Engineer: The target is a PRC-barrel domain-containing protein from Bacteria candidate phyla.

Target sequence: MHVRLSSSLGLPVVEKNDDHVIGIISGILINPDSGKIEGFYVKAPGLMANGDLFFSALDTVKWGTRVSIQDREVLSPANDRIRLKEILEDPRTVLGQKVFYENGKKLGICRDVQFDTDKMIMTWIFPKKIFRWGMAIPAKEIKEIKKDKVIVRDPKITKKVEEESIDPVETLEKITDPKIVRPG

Starting minibinder: NEEFMRQAVEYLVQLMRDLLPDNPDLEAIIEQFREEAKDAETLDELDDLFMDIMEENGVSAQDLYDYIDAQ

Folding the sequences together gives this model.
């Protein structure tokens, strides 16, 4: 299923087969080279009073009105994970970066993303200007993520990915059906 | 429409005052913005003008949006 980060922030985090809320989703970690979701940040003051905990995207059991994880022991500070050191130090966060077309036209600041909760990959970015959201940009149209900006090609599919009213089946068919998936 | 554009200009001027309170040239920066804003035909053009002026005066886009979101 495809969800926006903005609608995912504040979602309750629960253990598998448990109704007890242990924290809330507070952030996402995106690999800028692959667009994969490395994992999610969690505010869980009952477990750690200061700072956020983190769980790998691979430890997600189900994404819905709640986010279920394998168990609370998969939560630990991201800084304790040696595999994440390079990504955590990478200024290419995607979120918060300026977004430009190749010709230098400003599209705004990336203030939201959409990701596939099954594949754990970023699918869209959402530039925002002060008074409006810009056009949604498919992640496959990102040409390059630099330290200070994201450069995108002119999107051939520039439909606004809006209001979570998008039909996930239709979007998946365009992206995942080998007959309609385009290289590059 | 002109009323939405006028309201947008005044909102952006207030952001300039909020984010550049100690800049000795603040009133000149605001006057530059008001004068150049007369040529803006869309909110996008006004946004781009504002963002350029703020970056020239040391306010990054990220700091600006962090301020807006904190309101």
């Amino acid at each position: 299923m495809h969800v926006r980060l903005s609608s995912s922030l504040g979602l309750p985090v629960v253990e598998k087969n448990d109704d007890h809320v242990i924290g809330i989703i507070s952030g996402i970690l995106i690999n800028p080279d692959s667009g994969k979701i490395e994992g999610f940040y969690v505010k869980a003051p009952g477990l750690m009073a200061n700072g956020d905990l983190f769980f790998s995207a691979l430890d997600t059991v189900k994404w819905g009105t709640r986010v279920s994880i394998q168990d609370r022991e998969v939560l630990s500070p991201a800084n304790d994970r040696i595999r994440l050191k390079e990504i955590l130090e990478d200024p290419r966060t995607v979120l918060g970066q300026k977004v430009f077309y190749e010709n230098g036209k400003k599209l705004g600041i990336c203030r939201d993303v959409q990701f596939d909760t099954d594949k754990m990959i970023m699918t869209w970015i959402f530039p925002k200007k002060i008074f409006r959201w810009g056009m949604a940009i498919p992640a496959k149209e990102i040409k390059e993520i630099k330290k200070d900006k994201v450069i995108v090609r002119d999107p051939k599919i520039t439909k606004k990915v809006e209001e979570e009213s998008i039909d996930p089946v239709e979007t998946l068919e365009k992206i995942t059906d080998p007959k309609i998936v385009r290289p590059g | 429409n002109e009323e939405f554009m006028r309201q947008a200009v005044e909102y952006l001027v207030q952001l300039m005052r909020d984010l550049l309170p100690d800049n000795p040239d603040l009133e000149a920066i605001i006057e530059q913005f008001r004068e150049e804003a007369k040529d803006a035909e869309t909110l996008d053009e006004l946004d781009d003008l504002f963002m350029d002026i703020m970056e020239e005066n040391g306010v990054s886009a990220q700091d600006l949006y962090d301020y807006i979101d904190a309101q």

Analyst: All structures and binding changes here are computed predictions, not observations.

Engineer: The first candidate makes Tyr11Ala and Met51Phe in the binder. Claim: it matches the starting design, our reference, in predicted binding. True or false?

Analyst: False; it is predicted to bind far worse. Tyr11 lies against target Phe131, and Met51 against target Ile130. The candidate has no reliable placement, so lost aromatic contact and added bulk are only possible explanations.

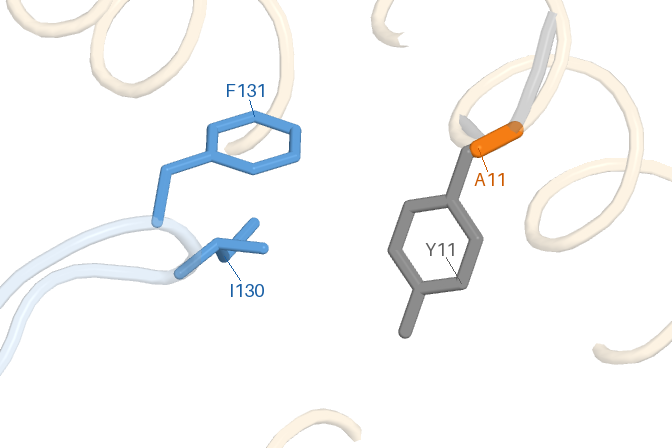
Tyr11Ala overlaid on the reference near target Ile130 and Phe131, with the old side chain gray, the new orange and the target blue. These views use one predicted model apiece and draw its polar contacts as dashes; the text follows the consensus of the predictions, so the two can differ.

Engineer: Which way does predicted affinity move with Leu12Val and Glu55Tyr?

Analyst: Sharply downward. Leu12, on helix 1, reaches target Ile130 and Phe131, while Glu55, on helix 3, pairs with target Lys98. No dependable complex emerges, perhaps because valine is shorter and tyrosine uncharged.

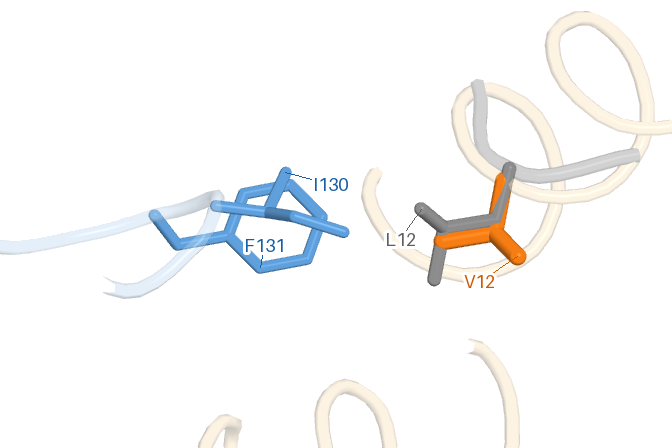
Leu12Val overlaid on the reference near target Ile130 and Phe131.

Engineer: Do Asp44Gly and Ala61Met do anything to binding?

Analyst: Yes, they greatly weaken predicted binding, and the placement becomes uncertain. Glycine gives up a salt bridge to target Arg132 and may loosen helix 3. Methionine may crowd target Ile109, where the small Ala61 fits.

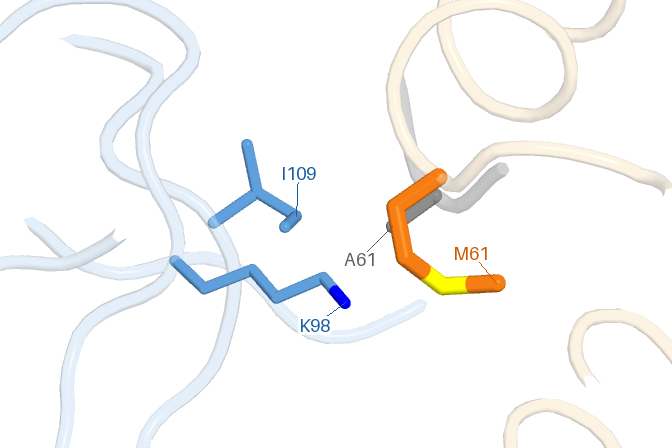
Ala61Met overlaid on the reference near target Lys98 and Ile109.

Engineer: Met51Leu alone binds about as well as the reference. True or false?

Analyst: True, as modelled. Leucine loses methionine's contact with target Ile130, suggesting that this contact contributes little. The reference stays.

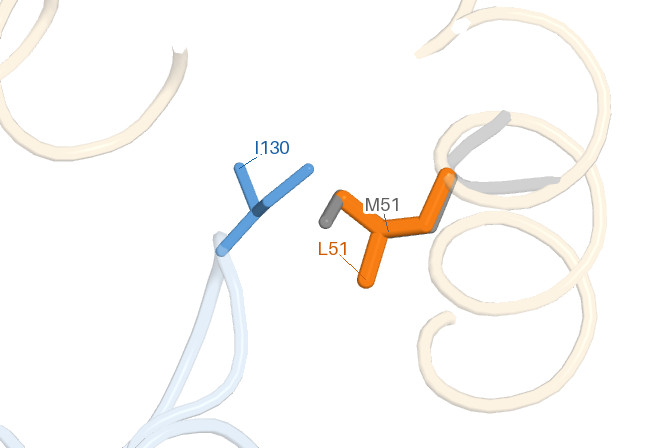
Met51Leu near target Ile130, with the old binder overlaid on the new pose.

Engineer: Where do Gln62Asn and Asp69Glu take predicted affinity?

Analyst: Upward, making this the reference. Both sit on helix 4. Gln62 only grazes target Gly96, whereas asparagine settles against it and hydrogen-bonds to target Arg111. The longer Glu69 keeps the Arg111 salt bridge and adds one to target Lys128. Either edit could be responsible.

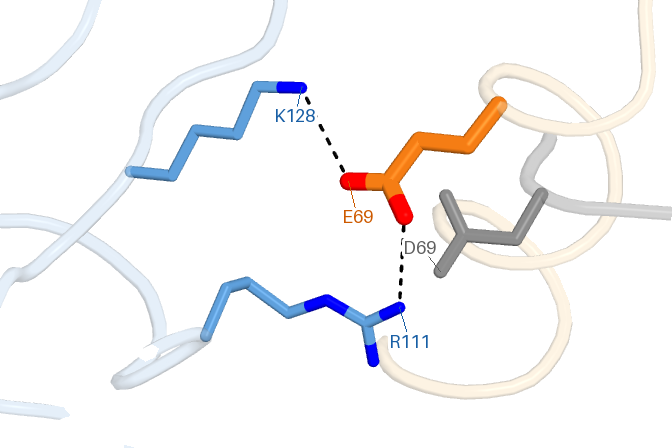
Asp69Glu beside target Arg111 and Lys128.

Engineer: Do Asp47Thr and Phe50Ala affect binding?

Analyst: Yes, predicted binding is much weaker, with no trustworthy arrangement. In the reference, both helix 3 residues touch target Ile130; Asp47 also bonds to its backbone and contacts target Lys129. Alanine may leave a cavity, and branched threonine may suit the helix poorly.

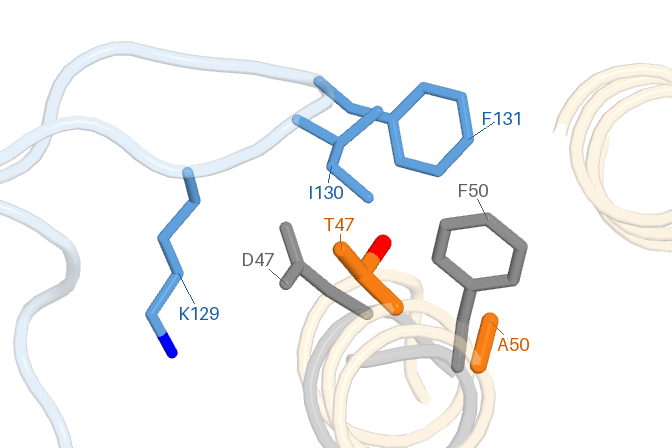
Asp47Thr and Phe50Ala overlaid on the reference near target Lys129, Ile130 and Phe131.

Engineer: Claim: Asp47Glu with Glu69Asp leaves binding about equal.

Analyst: True in the prediction, so the reference stays. Glu47 keeps aspartate's contacts and adds target Phe131. Asp69 loses target Lys128, binder Asn62 loses its bond to target Arg111, and binder Met51 leaves target Ile130. Gains and losses may cancel.

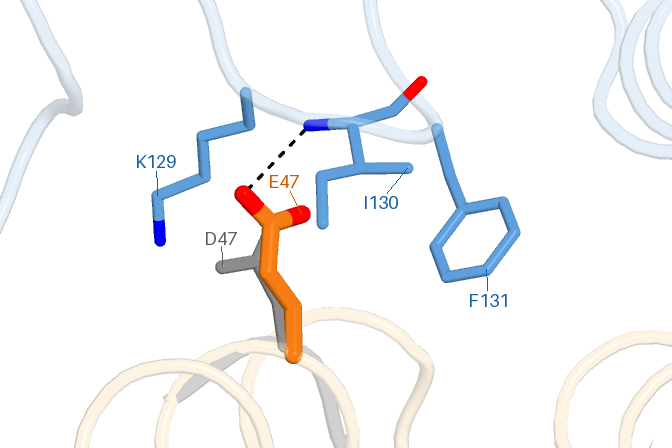
Asp47Glu near target Lys129, Ile130 and Phe131, with the old binder overlaid on the new pose.

Engineer: Which direction does predicted affinity move with Met51Glu?

Analyst: Upward, and it becomes the reference. The contacts don't explain why: methionine rests on target Ile130, glutamate merely brushes it and Ile109, and binder Asp47 loses target Lys129. Extra negative charge may suit this lysine-rich surface.

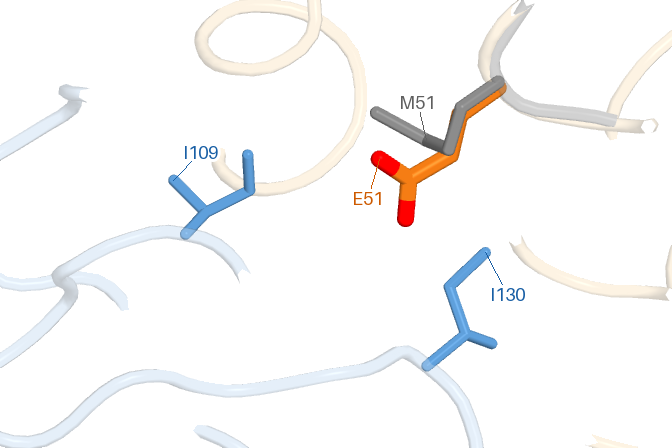
Met51Glu near target Ile109 and Ile130, with the old binder overlaid on the new pose.

Engineer: Do Leu12Tyr and Glu69Asp change binding?

Analyst: Yes, they are predicted to weaken it greatly. Both positions keep their partners, but the binder shifts, and its Asp47 trades target Ile130 for a salt bridge to Arg132. Asp69 was tolerated in another pairing, so tyrosine's bulk is the likelier cause, though unproven.

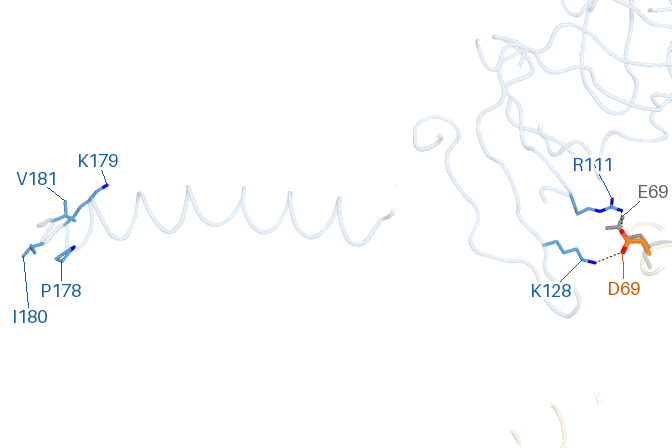
Glu69Asp with target Arg111, Lys128 and Pro178 through Val181.

Engineer: Asp47Ser binds about like the reference. True or false?

Analyst: True, computationally, and it isn't adopted. Serine loses the backbone bond to target Ile130 but still touches that residue and adds Phe131. A charge here seems dispensable.

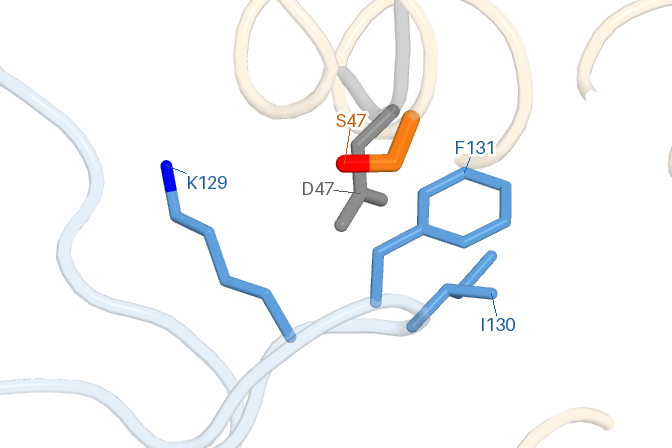
Asp47Ser beside target Lys129, Ile130 and Phe131.

Engineer: Which way does predicted affinity go with Asp66Asn?

Analyst: It stays put, as does the reference. On helix 4, a salt bridge to target Arg111 becomes a hydrogen bond, which apparently suffices with binder Glu69 still supplying charge.

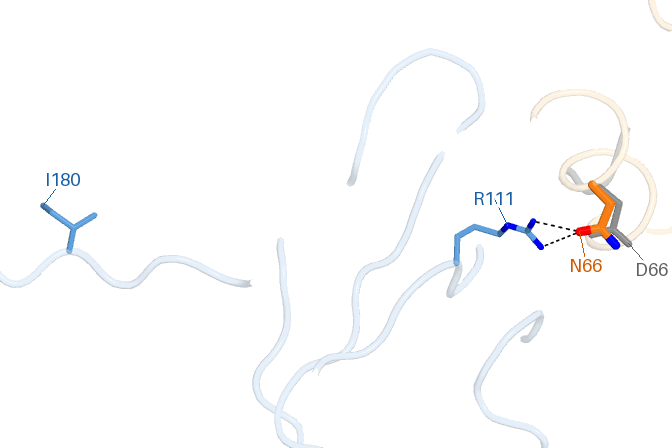
Asp66Asn with target Arg111 and Ile180.

Engineer: Does Phe50Ile do anything to binding?

Analyst: Not really; it is predicted to be neutral and isn't kept. Isoleucine scarcely reaches target Ile130, while binder Asp47 regains target Lys129. The aromatic ring appears unnecessary.

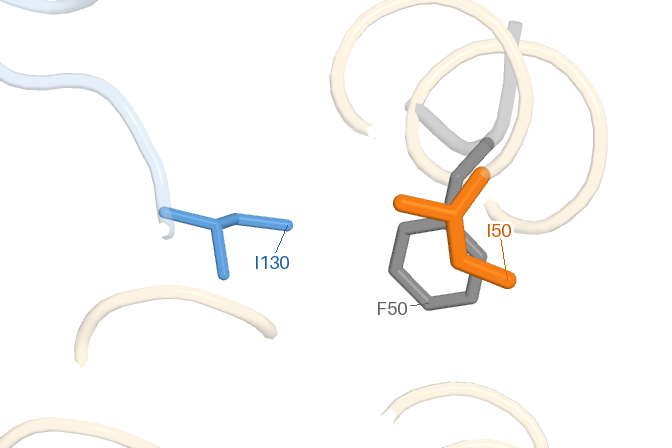
Phe50Ile beside target Ile130.

Engineer: Claim: Phe4Glu, Ala8Gly, Asp47Ser and Phe50Ile together match the reference.

Analyst: False; predicted binding improves, and all four carry forward. Position 4 has no lasting target contact either way. Gly8 and Ile50 make lighter contact with target Phe131 and Ile130, respectively, and Ser47 here preserves the Ile130 backbone bond. These contacts don't explain the gain. The last two edits were neutral singly, but the combination prevents crediting any one.

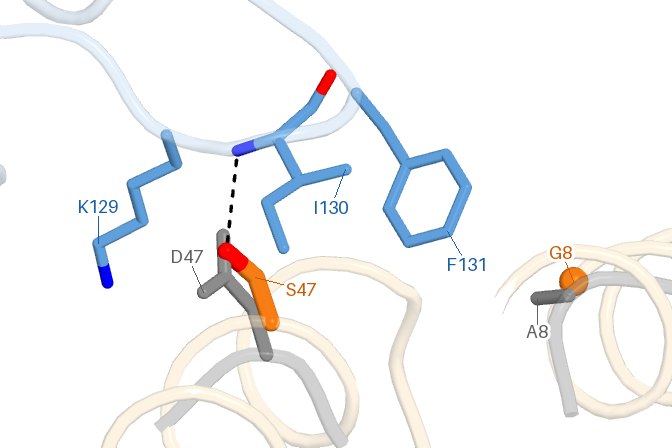
Asp47Ser and Ala8Gly near target Lys129, Ile130 and Phe131.

Engineer: Where does predicted affinity go with Asp48Asn, Tyr65Phe, Asp66Pro and Glu69Ile?

Analyst: Far downward. The salt bridges from positions 48, 66 and 69 to target Lys129, Arg111 and Lys128 vanish. Phe65 lacks tyrosine's bond to the target Ile130 backbone and touches fewer residues. The binder shifts, and its Ser47 and Ile68 lose their holds on Ile130 despite a new bridge from Asp52 to target Lys106. Lost charge probably matters, and proline may distort helix 4.

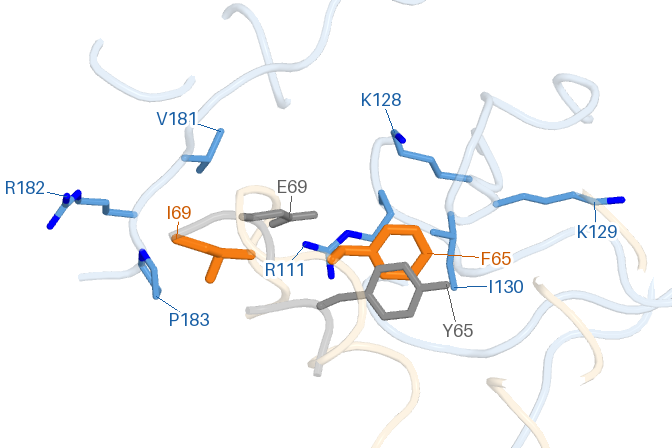
Tyr65Phe and Glu69Ile with target Arg111, Lys128 through Ile130, and Val181 through Pro183.

Engineer: Does Asn62Gln alter binding?

Analyst: Yes, it weakens predicted binding. Asparagine hydrogen-bonds to the target's Gly96 backbone and Arg111, while glutamine only skims both. The shorter side chain seems to position the amide better.

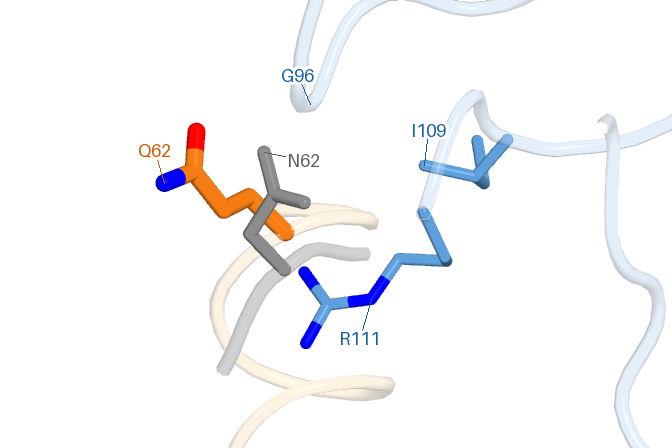
Asn62Gln beside target Gly96, Ile109 and Arg111.

Engineer: Asp48Asn with Tyr65Leu binds about equally. True or false?

Analyst: False; it is predicted to bind worse. Asn48 loses the bridge to target Lys129, although binder Asp44 forms one. Leu65 keeps target Ile109, Arg111 and Ile130 but loses Lys128 and Lys129. Neither it nor binder Ser47 bonds to the Ile130 backbone now. Either edit could account for the drop.

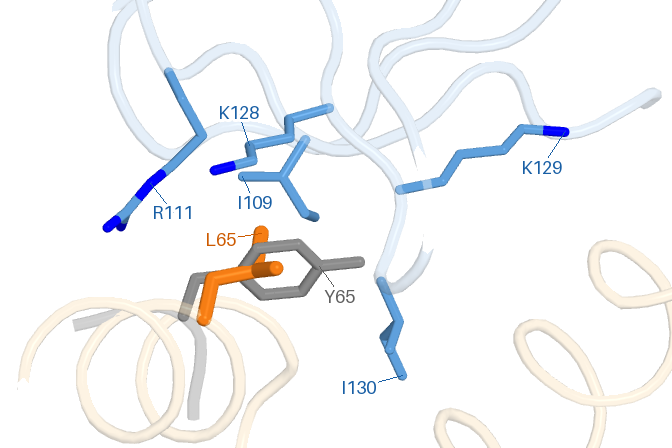
Tyr65Leu beside target Ile109, Arg111 and Lys128 through Ile130.

Engineer: Which direction does predicted affinity move with Tyr65His?

Analyst: Nowhere much, so the reference stays. Histidine loses target Ile109 and the Ile130 backbone bond but still lies against Arg111, Lys128, Lys129 and Ile130. Binder Leu64 also gains contact with Ile130. A polar ring may be enough here.

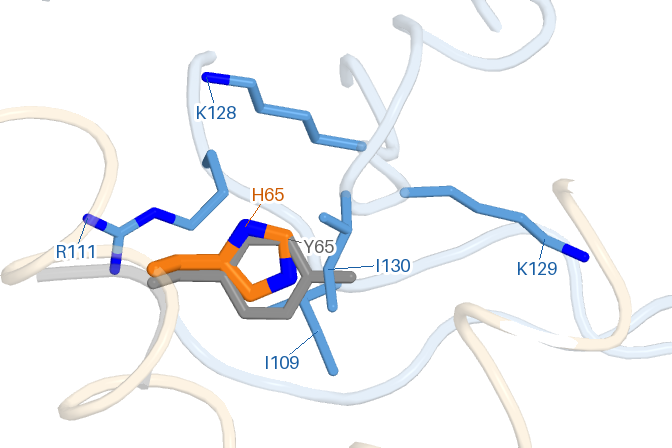
Tyr65His beside target Ile109, Arg111 and Lys128 through Ile130.

Engineer: Which design is best overall?

Analyst: The one carrying Phe4Glu, Ala8Gly, Asp47Ser, Phe50Ile, Met51Glu, Gln62Asn and Asp69Glu. It is predicted to bind far better than the start, with a confidently modelled interface.

Final sequence: NEEEMRQGVEYLVQLMRDLLPDNPDLEAIIEQFREEAKDAETLDELSDLIEDIMEENGVSANDLYDYIEAQ

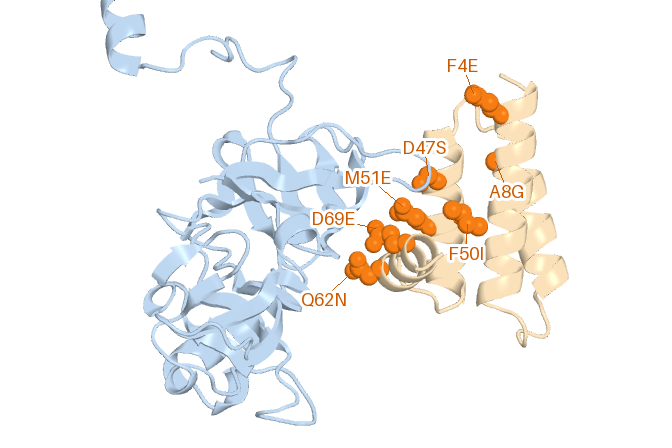
The final complex, with the target pale blue, the binder pale orange and the changed side chains as orange spheres.

Engineer: What does this target want from a binder?

Analyst: The predictions favor a hydrophobic cradle for the target's Ile130 and Phe131 loop, built from binder Tyr11, Leu12, Leu43 and Ile68. Binder position 65 suits tyrosine or histidine, small Ala61 meets target Ile109, and position 47 accepts serine or an acid beside the Ile130 backbone. At binder position 62, asparagine is favored over glutamine for reaching target Gly96 and Arg111.

Around that center, the predictions favor acids facing the target's positive charges: binder Asp44 to Arg132, Asp48 to Lys129, Glu51 to Lys106, Glu55 to Lys98, and Glu69 to Arg111 and Lys128. Binder position 66 can meet Arg111 with an acid or an amide.

They discourage resizing Leu12, cutting Tyr11 or position 50 down to alanine, enlarging Ala61, putting proline in helix 4 and removing several acids at once. Those warnings all come from combined edits, so each individual cause remains an inference.